The surface our binder covers is a stretch of beta sheet and its neighbouring loops, on an AsnC/Lrp-type transcription regulator ligand binding domain from Candidatus Woykebacteria. Nothing here comes from a binding experiment: every structure and outcome is computed.

Here is the target: MVKAIVLIDCRVGKPTAVSSALRELMGHPKGNSSARVLAADSVTGPFDVIAAIESDTLDKIGQFVTDVIQNVDGVLRTETCLCLAA

And here is our starting minibinder, 68 residues long: SSRNYDAVLIARAVTRKGNDVFLIRLTRPKRPPSFLILLQEDGGFDAHHFEGLTEDEVREIFRERVAQ

Predicted starting complex, target first:
């Protein structure tokens, strides 16, 4: 399993809606979902929302960021930190 | 453009209670680095941003958070 931290910048007024949308995906992978959401929260700092996700491969992490996270209404930009062993 | 940060995970640990803690270095052009320490808890995060510190200073804070 590969884990990643996704740092998310949002439009004004959207961080809570974005974190809520991502939290609805927590727990069980849905059908064609390429990754599982482990955590999502609105935060104070240089980013507005942080998510932790996991999947089988790096390609699936990238696919989930592109196809799911970046398509949540209110998301402007993302930066992905991979949690690699070594 | 609007993508302002390069972010690199530079440390990861697990607290005694089993919570993941992450240390992330943030860099942008023409600015000194800053750091995020993230404690992952119950589907959320406790997040702290540090500016004006060295990497060694932040790693000490990180170790203190891991020990809690």
């Amino acid at each position: 399993m590969v884990k990643a931290i996704v740092l998310i910048d949002c439009r004004v007024g959207k961080p809570t809606a974005v974190s809520s949308a991502l939290r609805e995906l927590m727990g069980h992978p849905k059908g064609n979902s390429s990754a599982r959401v482990l955590a999502a929260d609105s935060v104070t700092g240089p980013f507005d929302v942080i998510a932790a996700i996991e999947s089988d491969t790096l390609d699936k992490i990238g696919q989930f960021v592109t196809d799911v996270i970046q398509n949540v209404d209110g998301v402007l930009r993302t930066e992905t930190c991979l949690c690699l062993a070594a | 453009s609007s993508r302002n940060y390069d972010a690199v995970l530079i440390a990861r640990a697990v607290t005694r209670k089993g919570n993941d803690v992450f240390l992330i270095r943030l860099t942008r052009p023409k600015r000194p680095p800053s750091f995020l320490i993230l404690l992952q808890e119950d589907g959320g995060f406790d997040a702290h941003h540090f500016e004006g510190l060295t990497e060694d200073e932040v790693r000490e804070i990180f170790r203190e958070r891991v020990a809690q």

Each candidate makes one swap in the binder and faces the baseline, the best design so far.

## Ala7 to Arg

We begin in the binder's first strand, where Ala7 just grazes target Leu7, Glu79 and Cys81. Versus the baseline, arginine is predicted to bind far worse. It forms salt bridges with target Asp9 and Glu79, but binder Ile24 and Leu36 lose hydrophobic contacts. The long side chain probably crowds its neighbours.

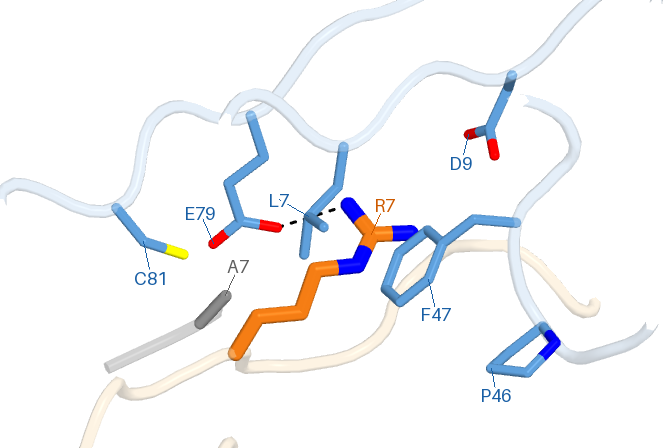
Ala7 to Arg near target Leu7, Asp9 and Glu79, with the old side chain gray, the new one orange and target residues blue. Only one of the repeated predictions is pictured each time, with dashes for its possible hydrogen bonds; the text follows the consensus of the predictions, so the two can differ.

## Ile24 to Met

In our second strand, Ile24 rests against target Ile5, Leu7 and Cys81. If we make it methionine, we expect much weaker binding. Methionine keeps those partners, while binder Leu36 loses target Leu7. Perhaps a flexible chain fits less snugly than branched isoleucine.

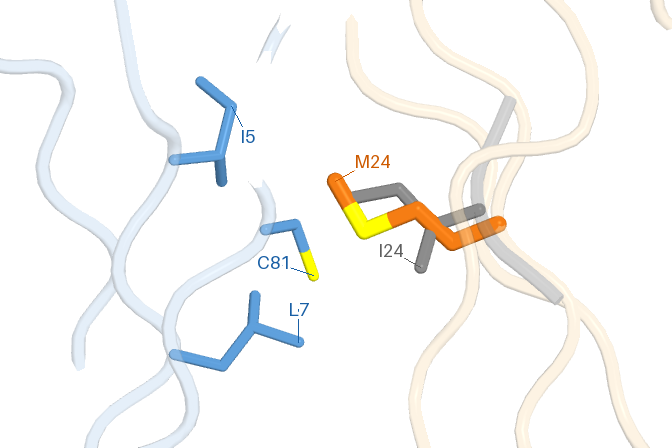
Ile24 to Met beside target Ile5, Leu7 and Cys81.

## Leu9 to Thr

Binder Leu9, in the first strand, leans on target Cys83. Following a swap to threonine, the modelled grip is weaker. Threonine hydrogen-bonds to the backbone of target Leu82, and binder Arg12 to that of Leu84, but these bonds apparently cannot replace the lost nonpolar contact.

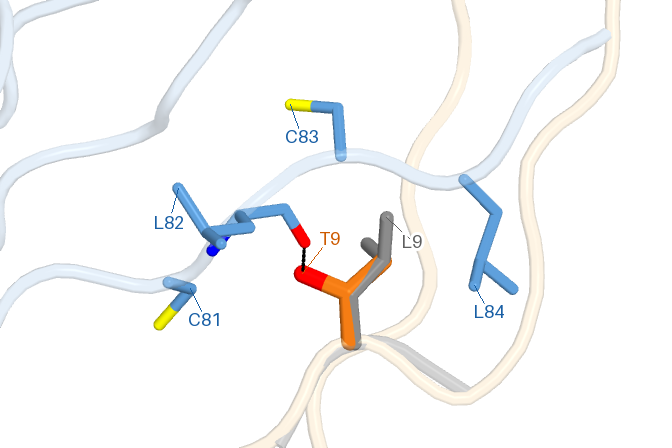
Leu9 to Thr beside target Leu82, Cys83 and Leu84.

## Arg3 to Gln

Arg3, in the binder's opening loop, brushes target Arg77. The predicted effect of glutamine on binding is negligible. It makes no lasting contact, so little seems to be at stake here.

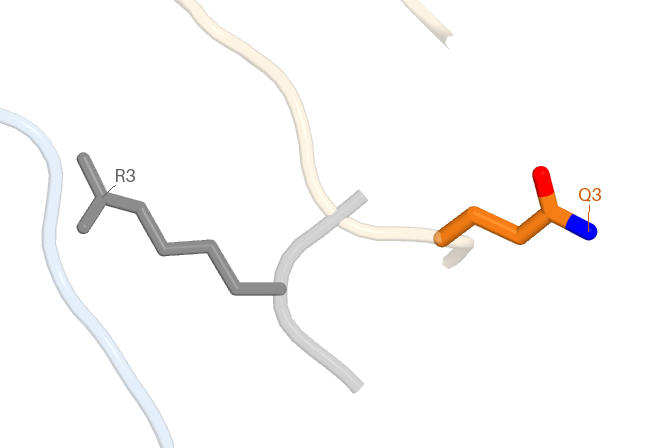
Arg3 to Gln, with the old binder overlaid on the new pose and no target residue near enough to draw.

## Leu26 to Phe

Our second strand sets Leu26 against target Pro46 and Phe47. Phenylalanine against the baseline: far worse, by prediction. The ring adds target Leu7, but binder Leu36, Gln40 and Phe45 each give up a contact, suggesting that it unsettles the surrounding fit.

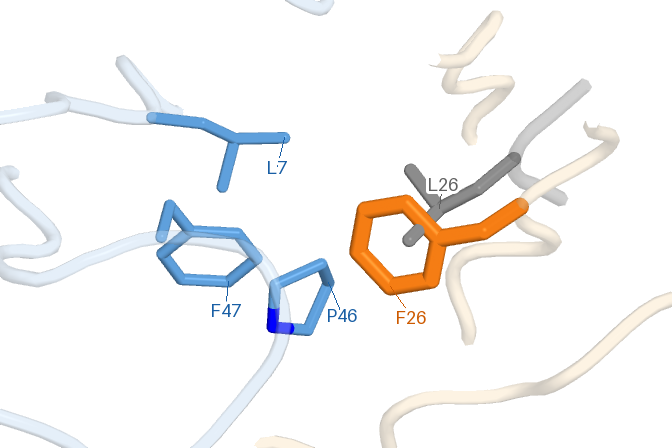
Leu26 to Phe beside target Leu7, Pro46 and Phe47.

## Phe45 to Glu

Binder Phe45, in the fourth strand, nestles among target Ile5, Ala39, Asp41, Ile50, Ala51 and Ala52, with a backbone hydrogen bond to Asp41. Versus the baseline, glutamate is predicted to bind far worse. The complex has no trustworthy arrangement, plausibly because a charge is costly to bury in this mostly nonpolar pocket.

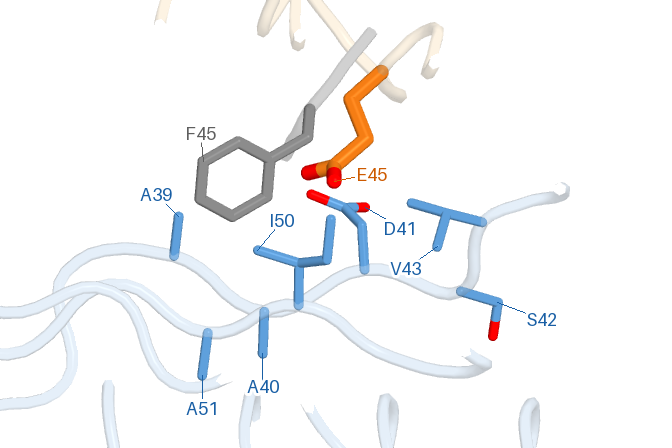
Phe45 to Glu near target Ala39, Asp41 and Ile50.

## Ser2 to Gly

Back in the opening loop, our Ser2 skims target Arg77. If it becomes glycine, the binder should, by prediction, hold about equally well. Glycine finds no regular partner, and the serine apparently contributes little.

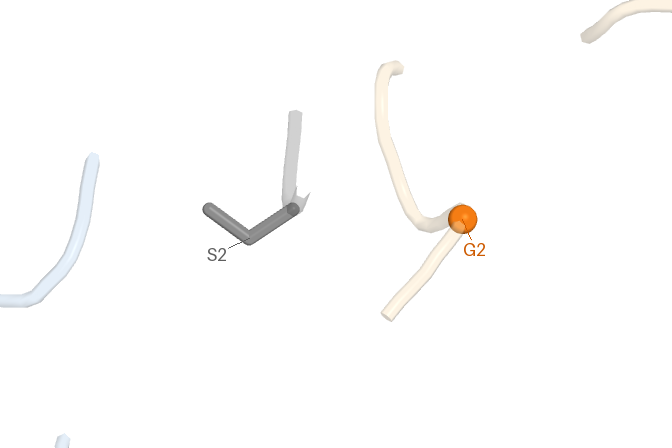
Ser2 to Gly, with the old binder overlaid on the new pose and no target residue within drawing range.

## Ala7 to His

We return to binder Ala7 and its light touch on target Leu7, Glu79 and Cys81. With histidine there, modelled binding is much less tight. The ring meets target Leu7, Phe47 and Glu79, while binder Tyr5 loses Pro46 and Phe47, and Ile24 loses Leu7. As with arginine, there seems to be too little room.

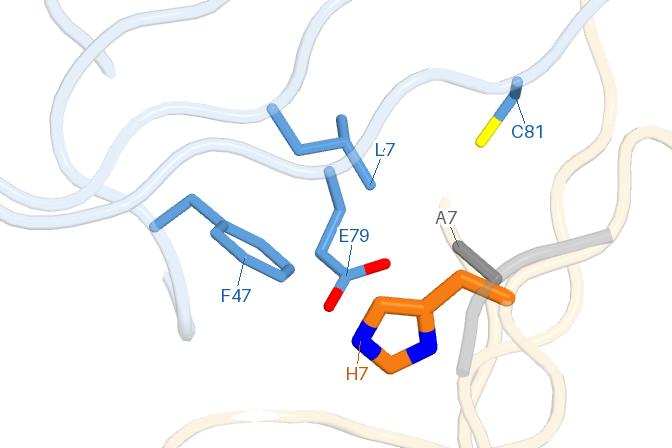
Ala7 to His among target Leu7, Phe47, Glu79 and Cys81.

## Gly43 to Trp

Gly43, in the loop before our fourth strand, makes a backbone-to-backbone hydrogen bond with target Ala40. The computed effect of tryptophan is a large loss of binding. That bond gives way to one with target Arg23, and binder Phe45 loses its side contact with Asp41. The turn may depend on glycine's backbone freedom.

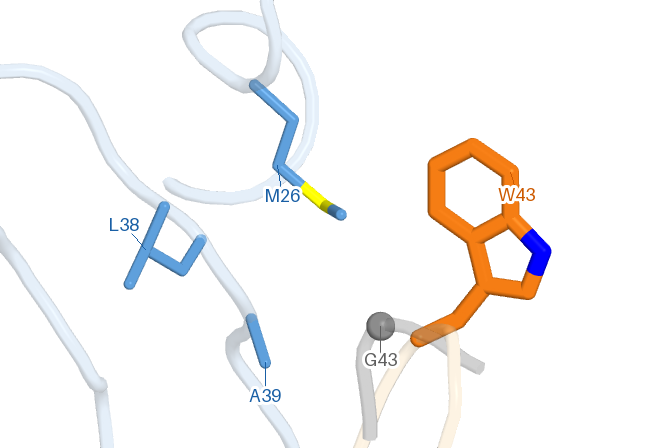
Gly43 to Trp near target Met26, Leu38 and Ala39.

## Gly44 to Arg

Next door, binder Gly44 makes only glancing contact with target Ala39, Ala40 and Asp41. Arginine against the baseline: far better, by prediction. It lies along target Arg23 and Asp41 and forms a salt bridge with Asp41. That likely outweighs the like charge of Arg23 and the loss of binder Gln40's hydrogen bond to target Lys3. We carry Arg44 forward as our new baseline.

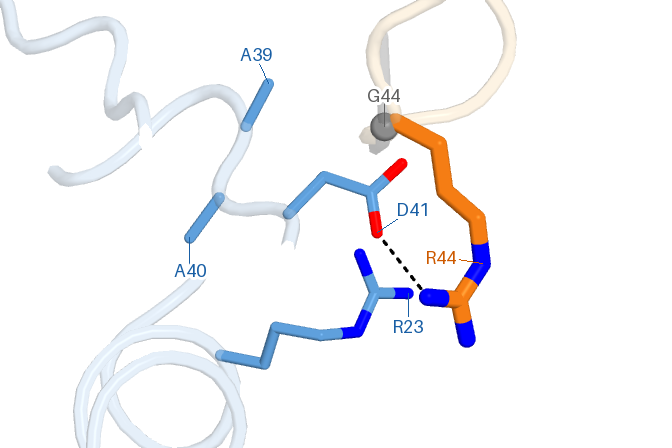
Gly44 to Arg beside target Arg23, Ala40 and Asp41.

## Leu26 to Trp

Again we take binder Leu26, seated on target Pro46 and Phe47. Versus the new baseline, tryptophan is predicted to bind worse. It keeps both partners, but binder Tyr5 trades Pro46 for target Arg77 and Glu79. Both rings tried here seem to disturb their neighbours, though size alone cannot explain why the larger has the milder outcome.

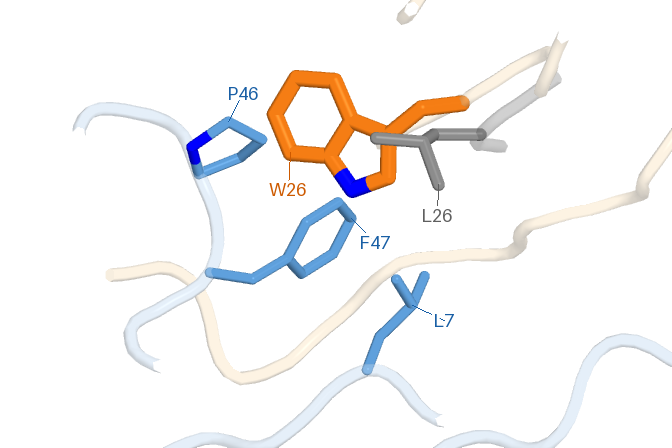
Leu26 to Trp beside target Leu7, Pro46 and Phe47.

## Gln40 to Glu

In our third strand, Gln40 touches target Ala39. If we make it glutamate, we expect about equal binding. It keeps Ala39 and adds a salt bridge to target Lys3, whose benefit may be offset by the cost of shedding water. The baseline stays.

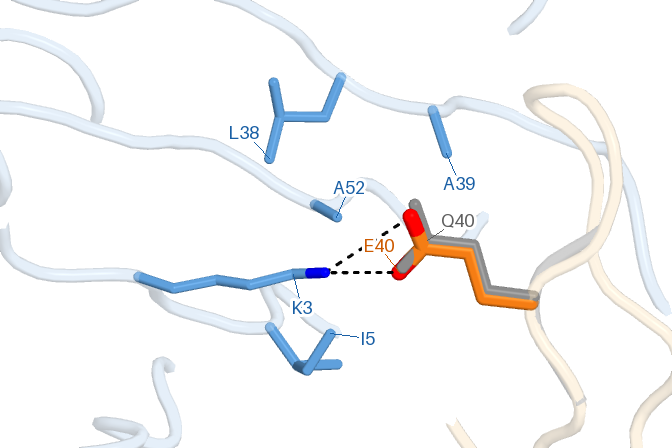
Gln40 to Glu near target Lys3 and Ala39.

## Ser1 to His

At the binder's very tip, Ser1 hydrogen-bonds to target Asp9 and Asp48. Following a swap to histidine, modelled binding is about as tight as before. Histidine holds on to neither, so bonds from this probably mobile end seem worth little.

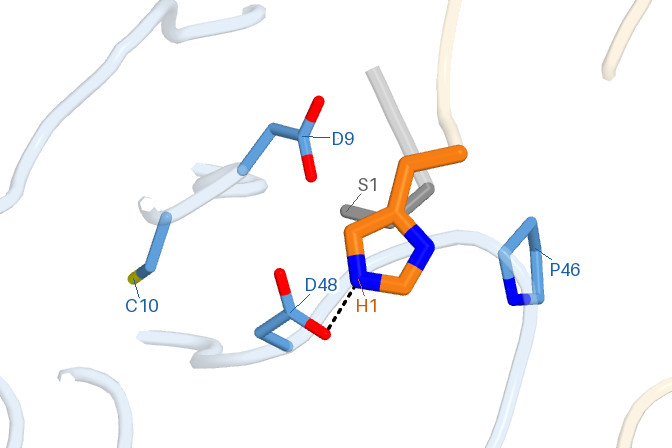
Ser1 to His near target Asp9 and Asp48.

## Ile24 to Asp

Recall that binder Ile24 covers target Ile5, Leu7 and Cys81. The predicted effect of aspartate is a steep drop in binding. No reliable placement of the binder emerges. This greasy patch likely rejects charge, and the methionine result suggests that shape matters too.

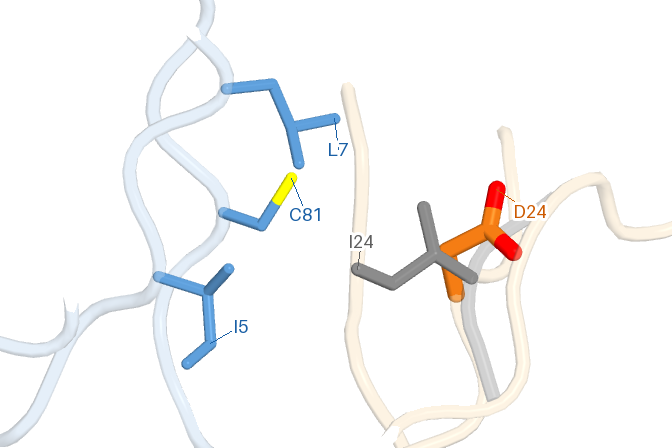
Ile24 to Asp beside target Ile5, Leu7 and Cys81.

## Asn4 to Gln

Asn4, in our opening loop, only just reaches target Arg77. Glutamine against the baseline: roughly equivalent, by prediction. The longer side chain settles against Arg77, but this peripheral contact apparently adds little.

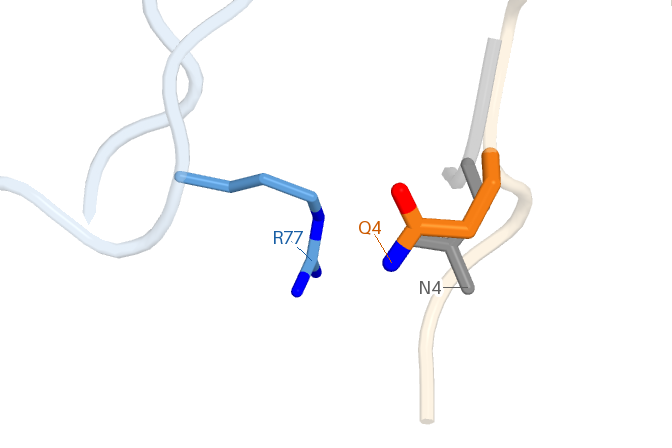
Asn4 to Gln beside target Arg77.

## Phe45 to Trp

Binder Phe45 fills the pocket around target Ile5, Ala39, Ile50 and Ala52. Versus the baseline, tryptophan is predicted to bind far worse. As with glutamate, the position of the binder is left uncertain. The pocket seems to select for size as well as nonpolar character.

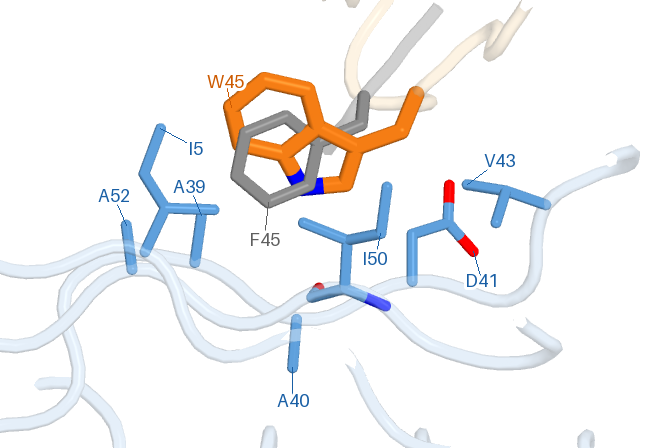
Phe45 to Trp among target Ile5, Ala39, Ile50 and Ala52.

## Ser2 to Val

In the current baseline, our Ser2 hydrogen-bonds to target Arg77. If it becomes valine, we expect much the same binding. Valine merely grazes target Asp9 and Arg77, and binder Gln40 regains its bond to Lys3. Like glycine, it suggests that the serine is dispensable.

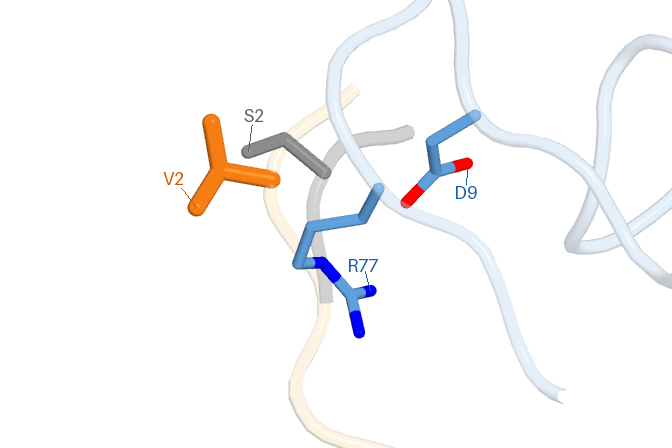
Ser2 to Val near target Asp9 and Arg77.

## Arg3 to Gln, on the Arg44 baseline

Binder Arg3 now lies against target Pro46 and hydrogen-bonds to its backbone. Following the swap to glutamine, modelled binding is about unchanged. Glutamine only brushes target Arg77, and binder Gln40 again recovers Lys3. This loop's contacts appear easy to exchange.

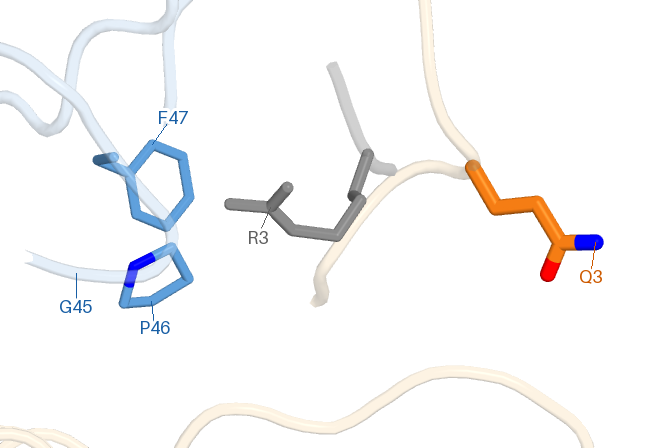
Arg3 to Gln near target Gly45, Pro46 and Phe47.

## Leu9 to Met

We revisit binder Leu9, resting on target Cys83. The predicted effect of methionine is improved binding. It spans target Cys81, Cys83 and Leu84, while binder Arg12 gains contact with Cys83 and Leu84 and bonds to the Leu84 backbone. Binder Ile24 does lose target Leu7. Since threonine also brings that Arg12 bond, the longer nonpolar reach is the likelier explanation. We keep Met9.

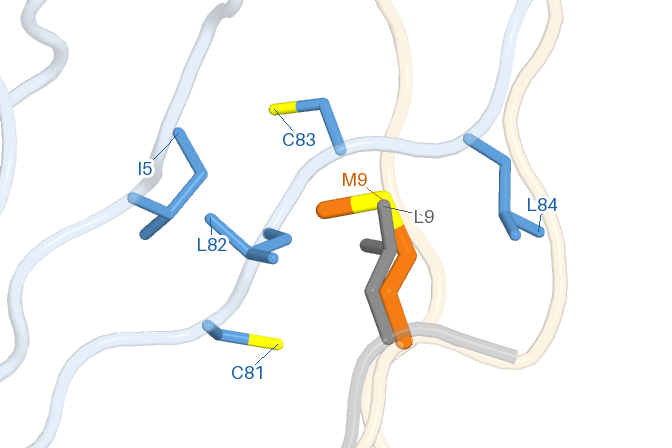
Leu9 to Met beside target Cys81, Cys83 and Leu84.

## What this target wants

Our best design carries Gly44 to Arg and Leu9 to Met. It is predicted to bind far better than the start, with a confidently modelled interface.

Here is its sequence: SSRNYDAVMIARAVTRKGNDVFLIRLTRPKRPPSFLILLQEDGRFDAHHFEGLTEDEVREIFRERVAQ

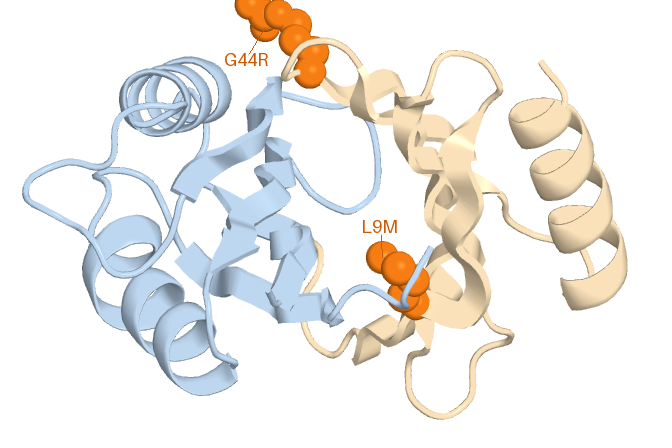
The whole final complex, with the target pale blue, the binder pale orange and the side chains that differ from the start as orange spheres.

The predictions favor a closely fitted hydrophobic centre on the binder: phenylalanine at 45 for the pocket by target Ile5 and Ile50, isoleucine at 24 over Ile5 and Cys81, and leucine at 26 against Phe47. Around it, they favor a small alanine at 7, glycine at 43, arginine at 44 to pair with target Asp41, and methionine at 9 to reach along target Cys81 to Leu84. The binder's first four positions and position 40 tolerate the swaps we have seen.

They argue against charge at binder positions 24 and 45, bulk at 7, 26, 43 and 45, and a short polar residue at 9. And a new salt bridge or hydrogen bond brings no predicted gain in these candidates when it comes at the expense of the hydrophobic fit.